Side-chain requirements of a nanobody against a nuclear transport factor 2 family protein

The target is a nuclear transport factor 2 family protein from Fodinicola feengrottensis, possibly a single domain of it: MRGFEAFWSRPDATLVAPILTDDVVGHWAGTAEPVRGKVDYVGCIAALLEALPDVRLTVAESASSGDFSFVRWIMQATGRRGPFEISGIDRIHTVEGLVDENHVIVDTRPHSTTAPASPSPGRNNVELATPTHRWGAKLS

The starting nanobody is: QVQLVESGGALVQPGGSLRLSCAASGFTFKSFVLRWYRQAPGKEREWVAGMLNDGSLTSYEDSVKGRFTISRDDARNTVYLQMNSLKPEDTAVYYCNVFNFRSYWGQGTQVTVSS

Structure prediction before any mutation:
Amino acid sequence: MRGFEAFWSRPDATLVAPILTDDVVGHWAGTAEPVRGKVDYVGCIAALLEALPDVRLTVAESASSGDFSFVRWIMQATGRRGPFEISGIDRIHTVEGLVDENHVIVDTRPHSTTAPASPSPGRNNVELATPTHRWGAKLS
Amino acid sequence: QVQLVESGGALVQPGGSLRLSCAASGFTFKSFVLRWYRQAPGKEREWVAGMLNDGSLTSYEDSVKGRFTISRDDARNTVYLQMNSLKPEDTAVYYCNVFNFRSYWGQGTQVTVSS
Repeated sequence: MRGFEAFWSRPDATLVAPILTDDVVGHWAGTAEPVRGKVDYVGCIAALLEALPDVRLTVAESASSGDFSFVRWIMQATGRRGPFEISGIDRIHTVEGLVDENHVIVDTRPHSTTAPASPSPGRNNVELATPTHRWGAKLS
Repeated sequence: QVQLVESGGALVQPGGSLRLSCAASGFTFKSFVLRWYRQAPGKEREWVAGMLNDGSLTSYEDSVKGRFTISRDDARNTVYLQMNSLKPEDTAVYYCNVFNFRSYWGQGTQVTVSS
């Protein structure tokens, strides 16, 4: 996962297309439909970087099983309510060294800098997840 | 507010050409993937072509590769679909779409390819 960590330490959407198959599928947390094809996939990364210009992911753990790689990451970024940190997992499948499928699962439990006034369902990362993410059906 | 208006749909003979236009207002293309879809009678809407927000990457559905070209004119805030070597199977309502985790759709323009 050196490529994953290297990319996310200094993200640049123009570097993503060459590592994908043409028919890549991305399963983003909080979306009802997968993102299909290289253009839409790269477009989602570009949209994320525009929304969170200082985003960085560091690898906490990783494992491999056949052509699958599982990367647990920690994201640091600055949202509308200030800096925040969340974790998640990419389940990455490759064909001949190119990514053809990625499932993204985000941990939405409390580490949120969002401070809701009343009880809300797992709202630690509501601001992050609403515009471009992924937890729960409410955010898609 | 975001608006998309398609135009250029017509009746053409097989082998002919058309250029569809999609004029956008209420946003810039900077943050959006630009897409064309089509829906033939009795079928589900299907993706046809896409272009990354900066124009640097395009892709096409297999049956239209080499015949259709997506392009953009930033000065006019307009997306185009140039359709060459049209076939009866290309008959559909064509929809412009912009995508940034959410989709915005135009009303569509009818293309009919018939002898």

Residues are numbered sequentially along each chain, not by an antibody convention. The site is mainly helical, with a largely nonpolar stretch of the target, V39 to A51, that includes the acidic residues D40 and E50. The nanobody meets it through S31, V33 and R35 in CDR1, L52 and L57 in CDR2, and F99 and F101 in CDR3. All structures and binding outcomes here are computational predictions rather than measurements, and only experiment could confirm them. Each trial makes one substitution in the baseline, the best design up to that point.

Trial 1. V33W replaces a CDR1 valine that rests against the target's D40 and G43. The calculation strongly disfavors it, and the starting design remains the baseline. No reliable binding pose emerges. Because glycine has no side chain, valine can approach the helix closely here, and the much larger indole probably cannot fit.

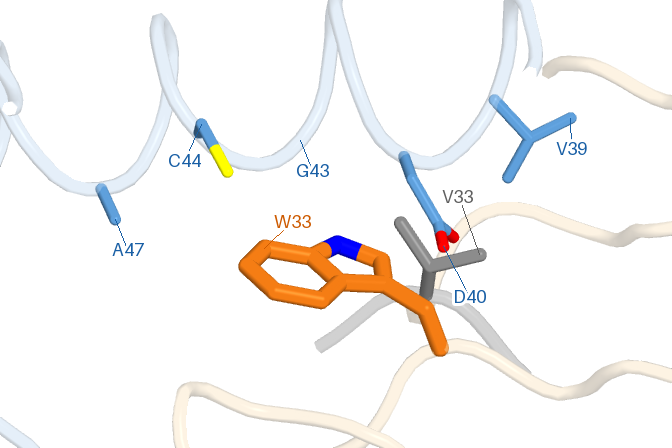
V33W beside target V39, D40, G43, C44 and A47, with the old side chain in gray, the new one in orange and target residues in blue, as in all close-ups. Here and below, any dashes link polar atoms that lie close in one sampled model; the text goes by what most predictions agree on, which may be fewer bonds.

Trial 2. F29G removes a CDR1 phenylalanine that has no consistent contact with the target. The substitution is predicted to boost binding greatly and enters the baseline. The glycine only grazes target E50, but the pose changes around it. The nanobody's K30 backbone now hydrogen-bonds to E50, and its S31 packs against target A46 and hydrogen-bonds to that residue's backbone, while V33 loses target G43. The benefit seems indirect: a smaller, more flexible residue may let the loop settle against the helix.

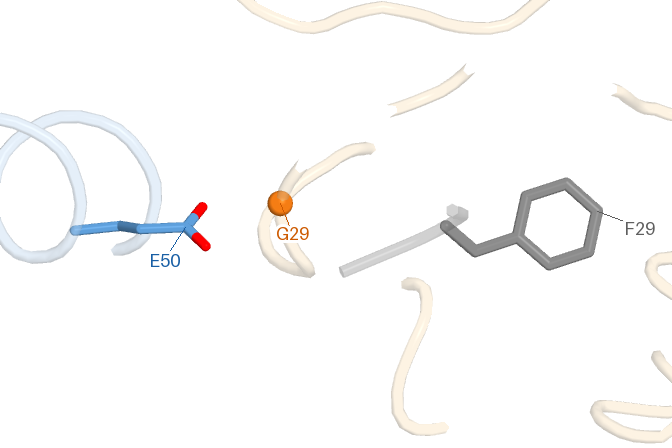
F29G near target E50, with the old binder overlaid on the new pose.

Trial 3. L57E puts an acid in place of the CDR2 leucine lying against target A17, K38, V39 and V42. This is predicted to diminish binding and is not kept. The nanobody shifts, and glutamate retains only the A17 contact, forming no salt bridge with K38. The patch appears to suit a hydrocarbon side chain better than a charged one, despite its lysine.

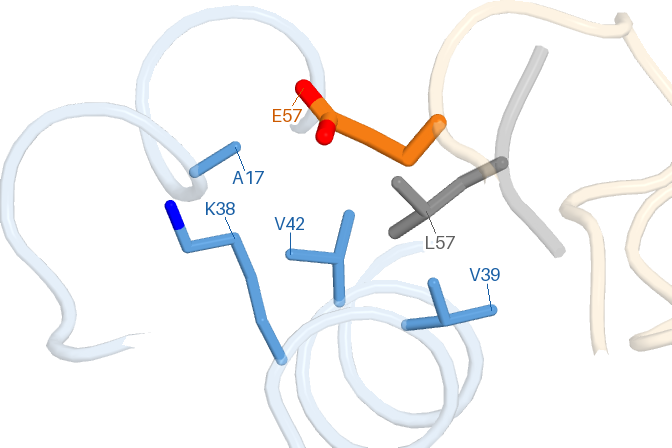
L57E with target A17, K38, V39 and V42.

Trial 4. F101R exchanges the CDR3 ring that sits on target A47 for arginine. The calculation disfavors the exchange, so phenylalanine stays. In the altered pose, arginine leaves A47 and merely brushes target T132. Its charged tip is probably a poor partner for the alanine's methyl group.

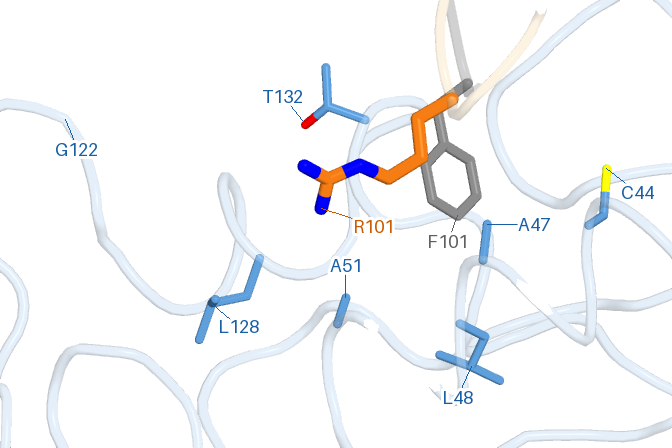
F101R with target residues including C44, A47, L48, A51 and T132.

Trial 5. K30R swaps one basic residue for another at a CDR1 position whose backbone hydrogen-bonds to target E50. Predicted binding is essentially unchanged, and the baseline keeps lysine. The bond survives a shift in pose, as is reasonable for an interaction made by the main chain.

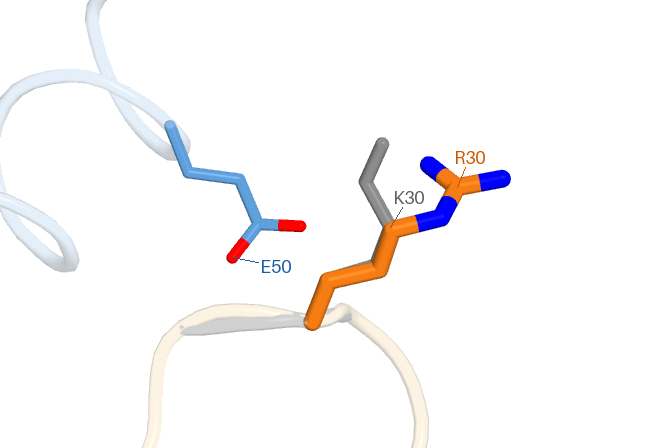
K30R near target E50, with the old binder overlaid on the new pose.

Trial 6. G50D adds a side chain to a CDR2 glycine in marginal contact with target V39. The substitution is disfavored by the calculation and set aside. The pose moves and aspartate does pack against V39, but it also lies close to target D40. Repulsion between the two carboxylates likely outweighs the added contact.

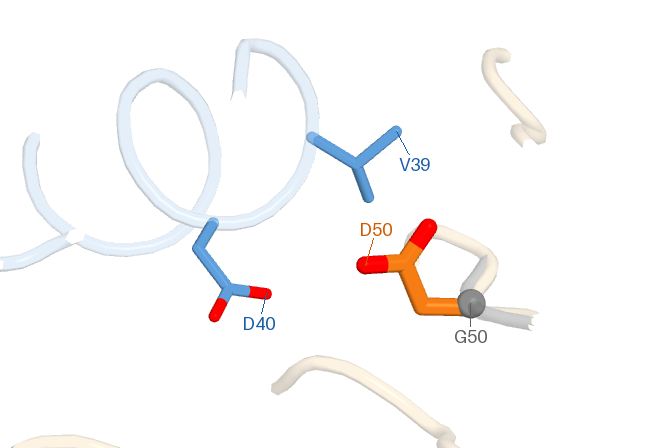
G50D with target V39 and D40, the old binder overlaid on the new pose.

Trial 7. L57Y returns to the leucine on target A17, K38, V39 and V42, this time with an aromatic residue. Tyrosine is predicted to diminish binding sharply, leaving the baseline as it is. The nanobody repositions, keeping the first three contacts but losing V42. A flat, hydroxyl-bearing ring may follow this surface less well than a branched aliphatic chain.

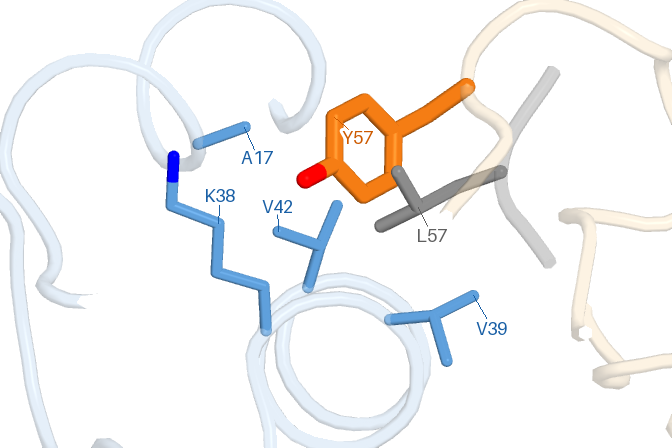
L57Y with target A17, K38, V39 and V42.

Trial 8. S103N alters a CDR3 serine with no regular partner on the target. The calculation is indifferent to it, and serine is retained. Although the pose shifts, asparagine finds no lasting contact either, which suggests that this position contributes little to the interface.

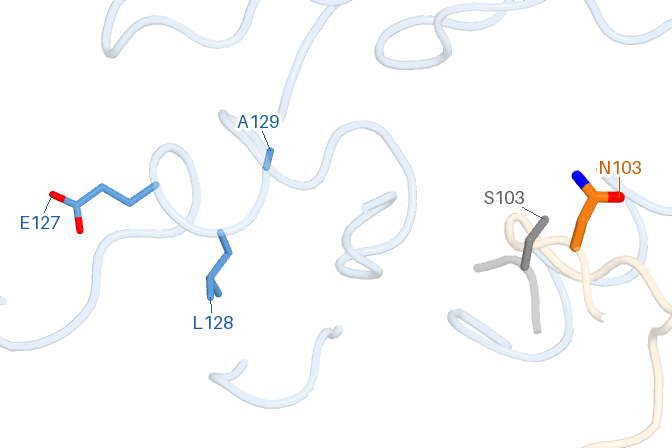
S103N with target E127, L128 and A129.

Trial 9. L57F places phenylalanine where leucine touches target A17, K38, V39 and V42. It is disfavored by the calculation, though less heavily than tyrosine, and is discarded. Again the pose shifts and only V42 is lost from this residue's contacts. Hydrophobicity alone therefore seems insufficient: ring shape probably accounts for part of the penalty, and tyrosine's hydroxyl may add to it.

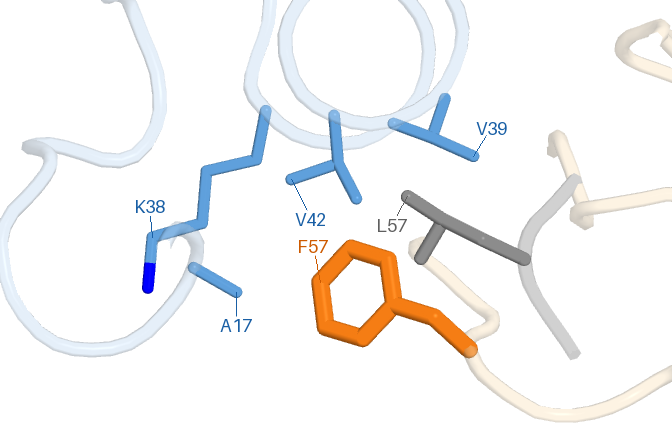
L57F with target A17, K38, V39 and V42.

Trial 10. F101V shortens the side chain resting on target A47 while keeping it nonpolar. The change is predicted to diminish binding, and the baseline stands. In a displaced pose, valine packs against target W135 instead, and the nanobody's S31 loses its hydrogen bond to the backbone of target A46. Valine may lack the reach to hold CDR3 on the helix.

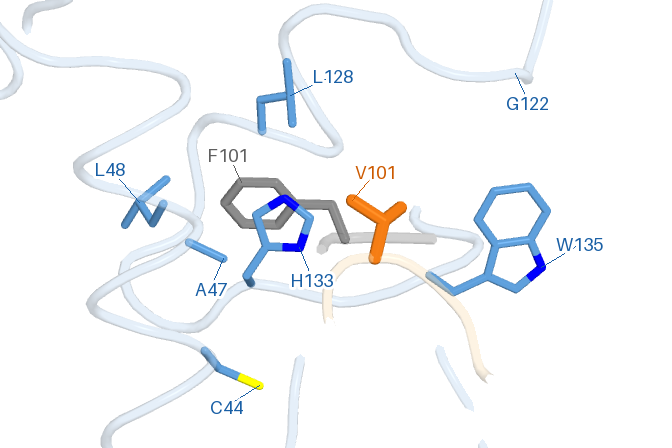
F101V with target residues including C44, A47, L48 and W135.

Trial 11. F99L converts the CDR3 phenylalanine that contacts target C44 to leucine. The calculation favors this substitution, which joins F29G in the baseline. Leucine keeps C44 and also packs against target D40. Elsewhere, the nanobody's V33 regains target G43 and F101 gains target L48, although S31 gives up its hydrogen bond to the A46 backbone. The smaller side chain plausibly lets its neighbors sit closer to the helix.

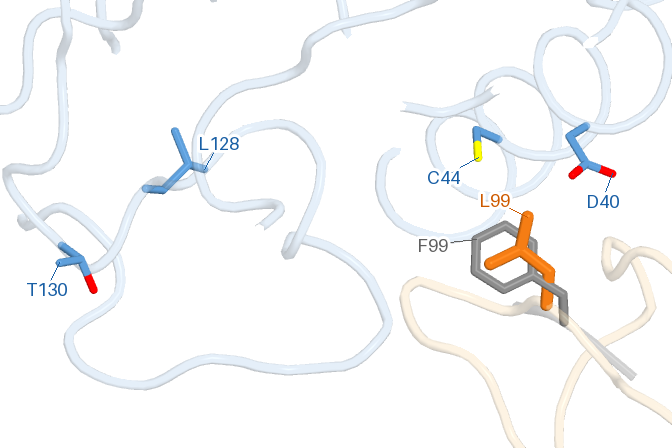
F99L with target D40, C44, L128 and T130.

Trial 12. R35Q neutralizes the CDR1 arginine that forms a salt bridge with target D40. It is predicted to diminish binding severely, so arginine remains. Glutamine still hydrogen-bonds to D40, but the pose changes, separating the nanobody's L52 from target V39 and its F101 from target L48. A shorter, neutral partner apparently cannot replace the ion pair, which may also position the surrounding packing.

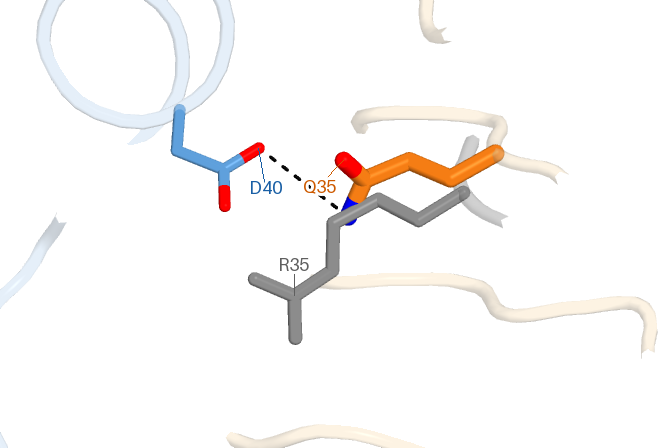
R35Q with target D40.

Trial 13. N100G strips the side chain from a CDR3 asparagine that lightly touches target A47. The calculation disfavors glycine here, and it is not adopted. After a shift in pose, it makes only glancing contact with target W135 and L139, while the adjacent F101 loses target A47 and L48. Asparagine may matter chiefly by maintaining the loop shape that presents this ring.

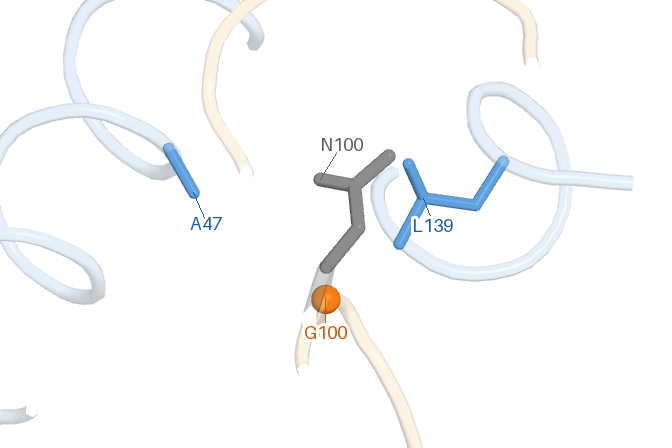
N100G with target A47 and L139.

Trial 14. L57K introduces a positive charge at the leucine that now contacts target K38, V39 and V42. A large loss of binding is predicted, and the baseline is unaltered. With no dependable pose, the new contacts cannot be assigned. An amino group would plausibly suit the valines poorly and repel K38, in keeping with a patch that prefers leucine to either charge.

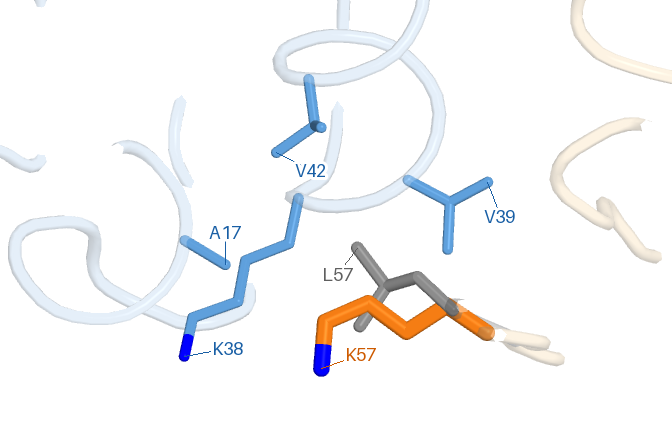
L57K with target A17, K38, V39 and V42.

Trial 15. F101S substitutes a small polar residue for the ring that now spans target A47, L48 and A51. It is strongly disfavored by the calculation and is not carried forward. The nanobody moves, serine only skims target R134, and the nanobody's L99 loses target D40. Together with arginine and valine, serine suggests that this position needs both size and nonpolar character.

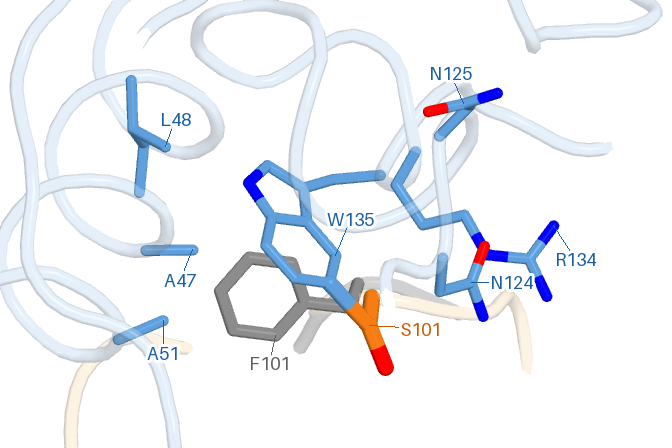
F101S with target residues including A47, L48, A51 and R134.

Trial 16. S31V replaces a CDR1 serine that packs against target A46, A47 and E50 and hydrogen-bonds to E50 through both backbone and side chain. Valine is predicted to diminish binding, so serine is kept. The pose rearranges, leaving valine without a stable contact. The nanobody's K30 trades its backbone bond to E50 for a salt bridge, and F32 reaches target A46 and A47, but L57 loses target V42 and L99 loses target D40. These gains apparently do not make up for the lost packing and serine's hydrogen bonds.

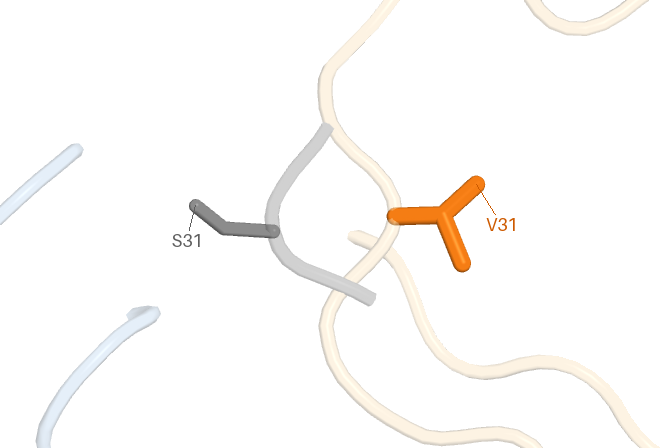
S31V with the old binder overlaid on the new pose, no target residue being near enough to draw.

The best design carries F29G and F99L. It is predicted to bind much more strongly than the starting nanobody, although its modeled interface is only moderately certain.

Its sequence is: QVQLVESGGALVQPGGSLRLSCAASGFTGKSFVLRWYRQAPGKEREWVAGMLNDGSLTSYEDSVKGRFTISRDDARNTVYLQMNSLKPEDTAVYYCNVLNFRSYWGQGTQVTVSS

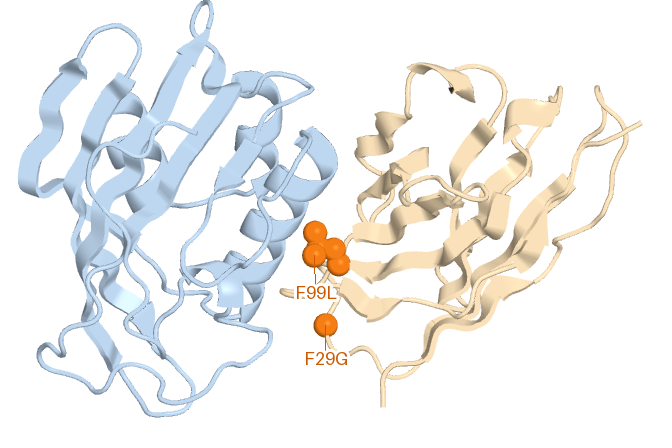
The whole final complex, with the target in pale blue, the nanobody in pale orange and the side chains that differ from the start as orange spheres.

For this target, the predictions favor closely fitted nonpolar packing with polar partners for the two acidic residues. Target D40 calls for a salt bridge from the nanobody's R35, and target E50 for hydrogen bonds from S31 and the backbone of residue 30, where lysine and arginine serve about equally. Between them, compact aliphatic residues are preferred: V33 against target D40 and G43, and L99 against D40 and C44. The large ring of F101 covers target A47, L48 and A51. In CDR2, L57 suits target K38, V39 and V42, alongside L52, which was not varied. Glycine is favored over phenylalanine at nanobody position 29, but not over asparagine at 100.

The calculations argue against great bulk at nanobody position 33, an acid at 50, rings or charges at 57, and small or charged residues at 101. They also discourage giving up the hydroxyl of S31 or the positive charge of R35.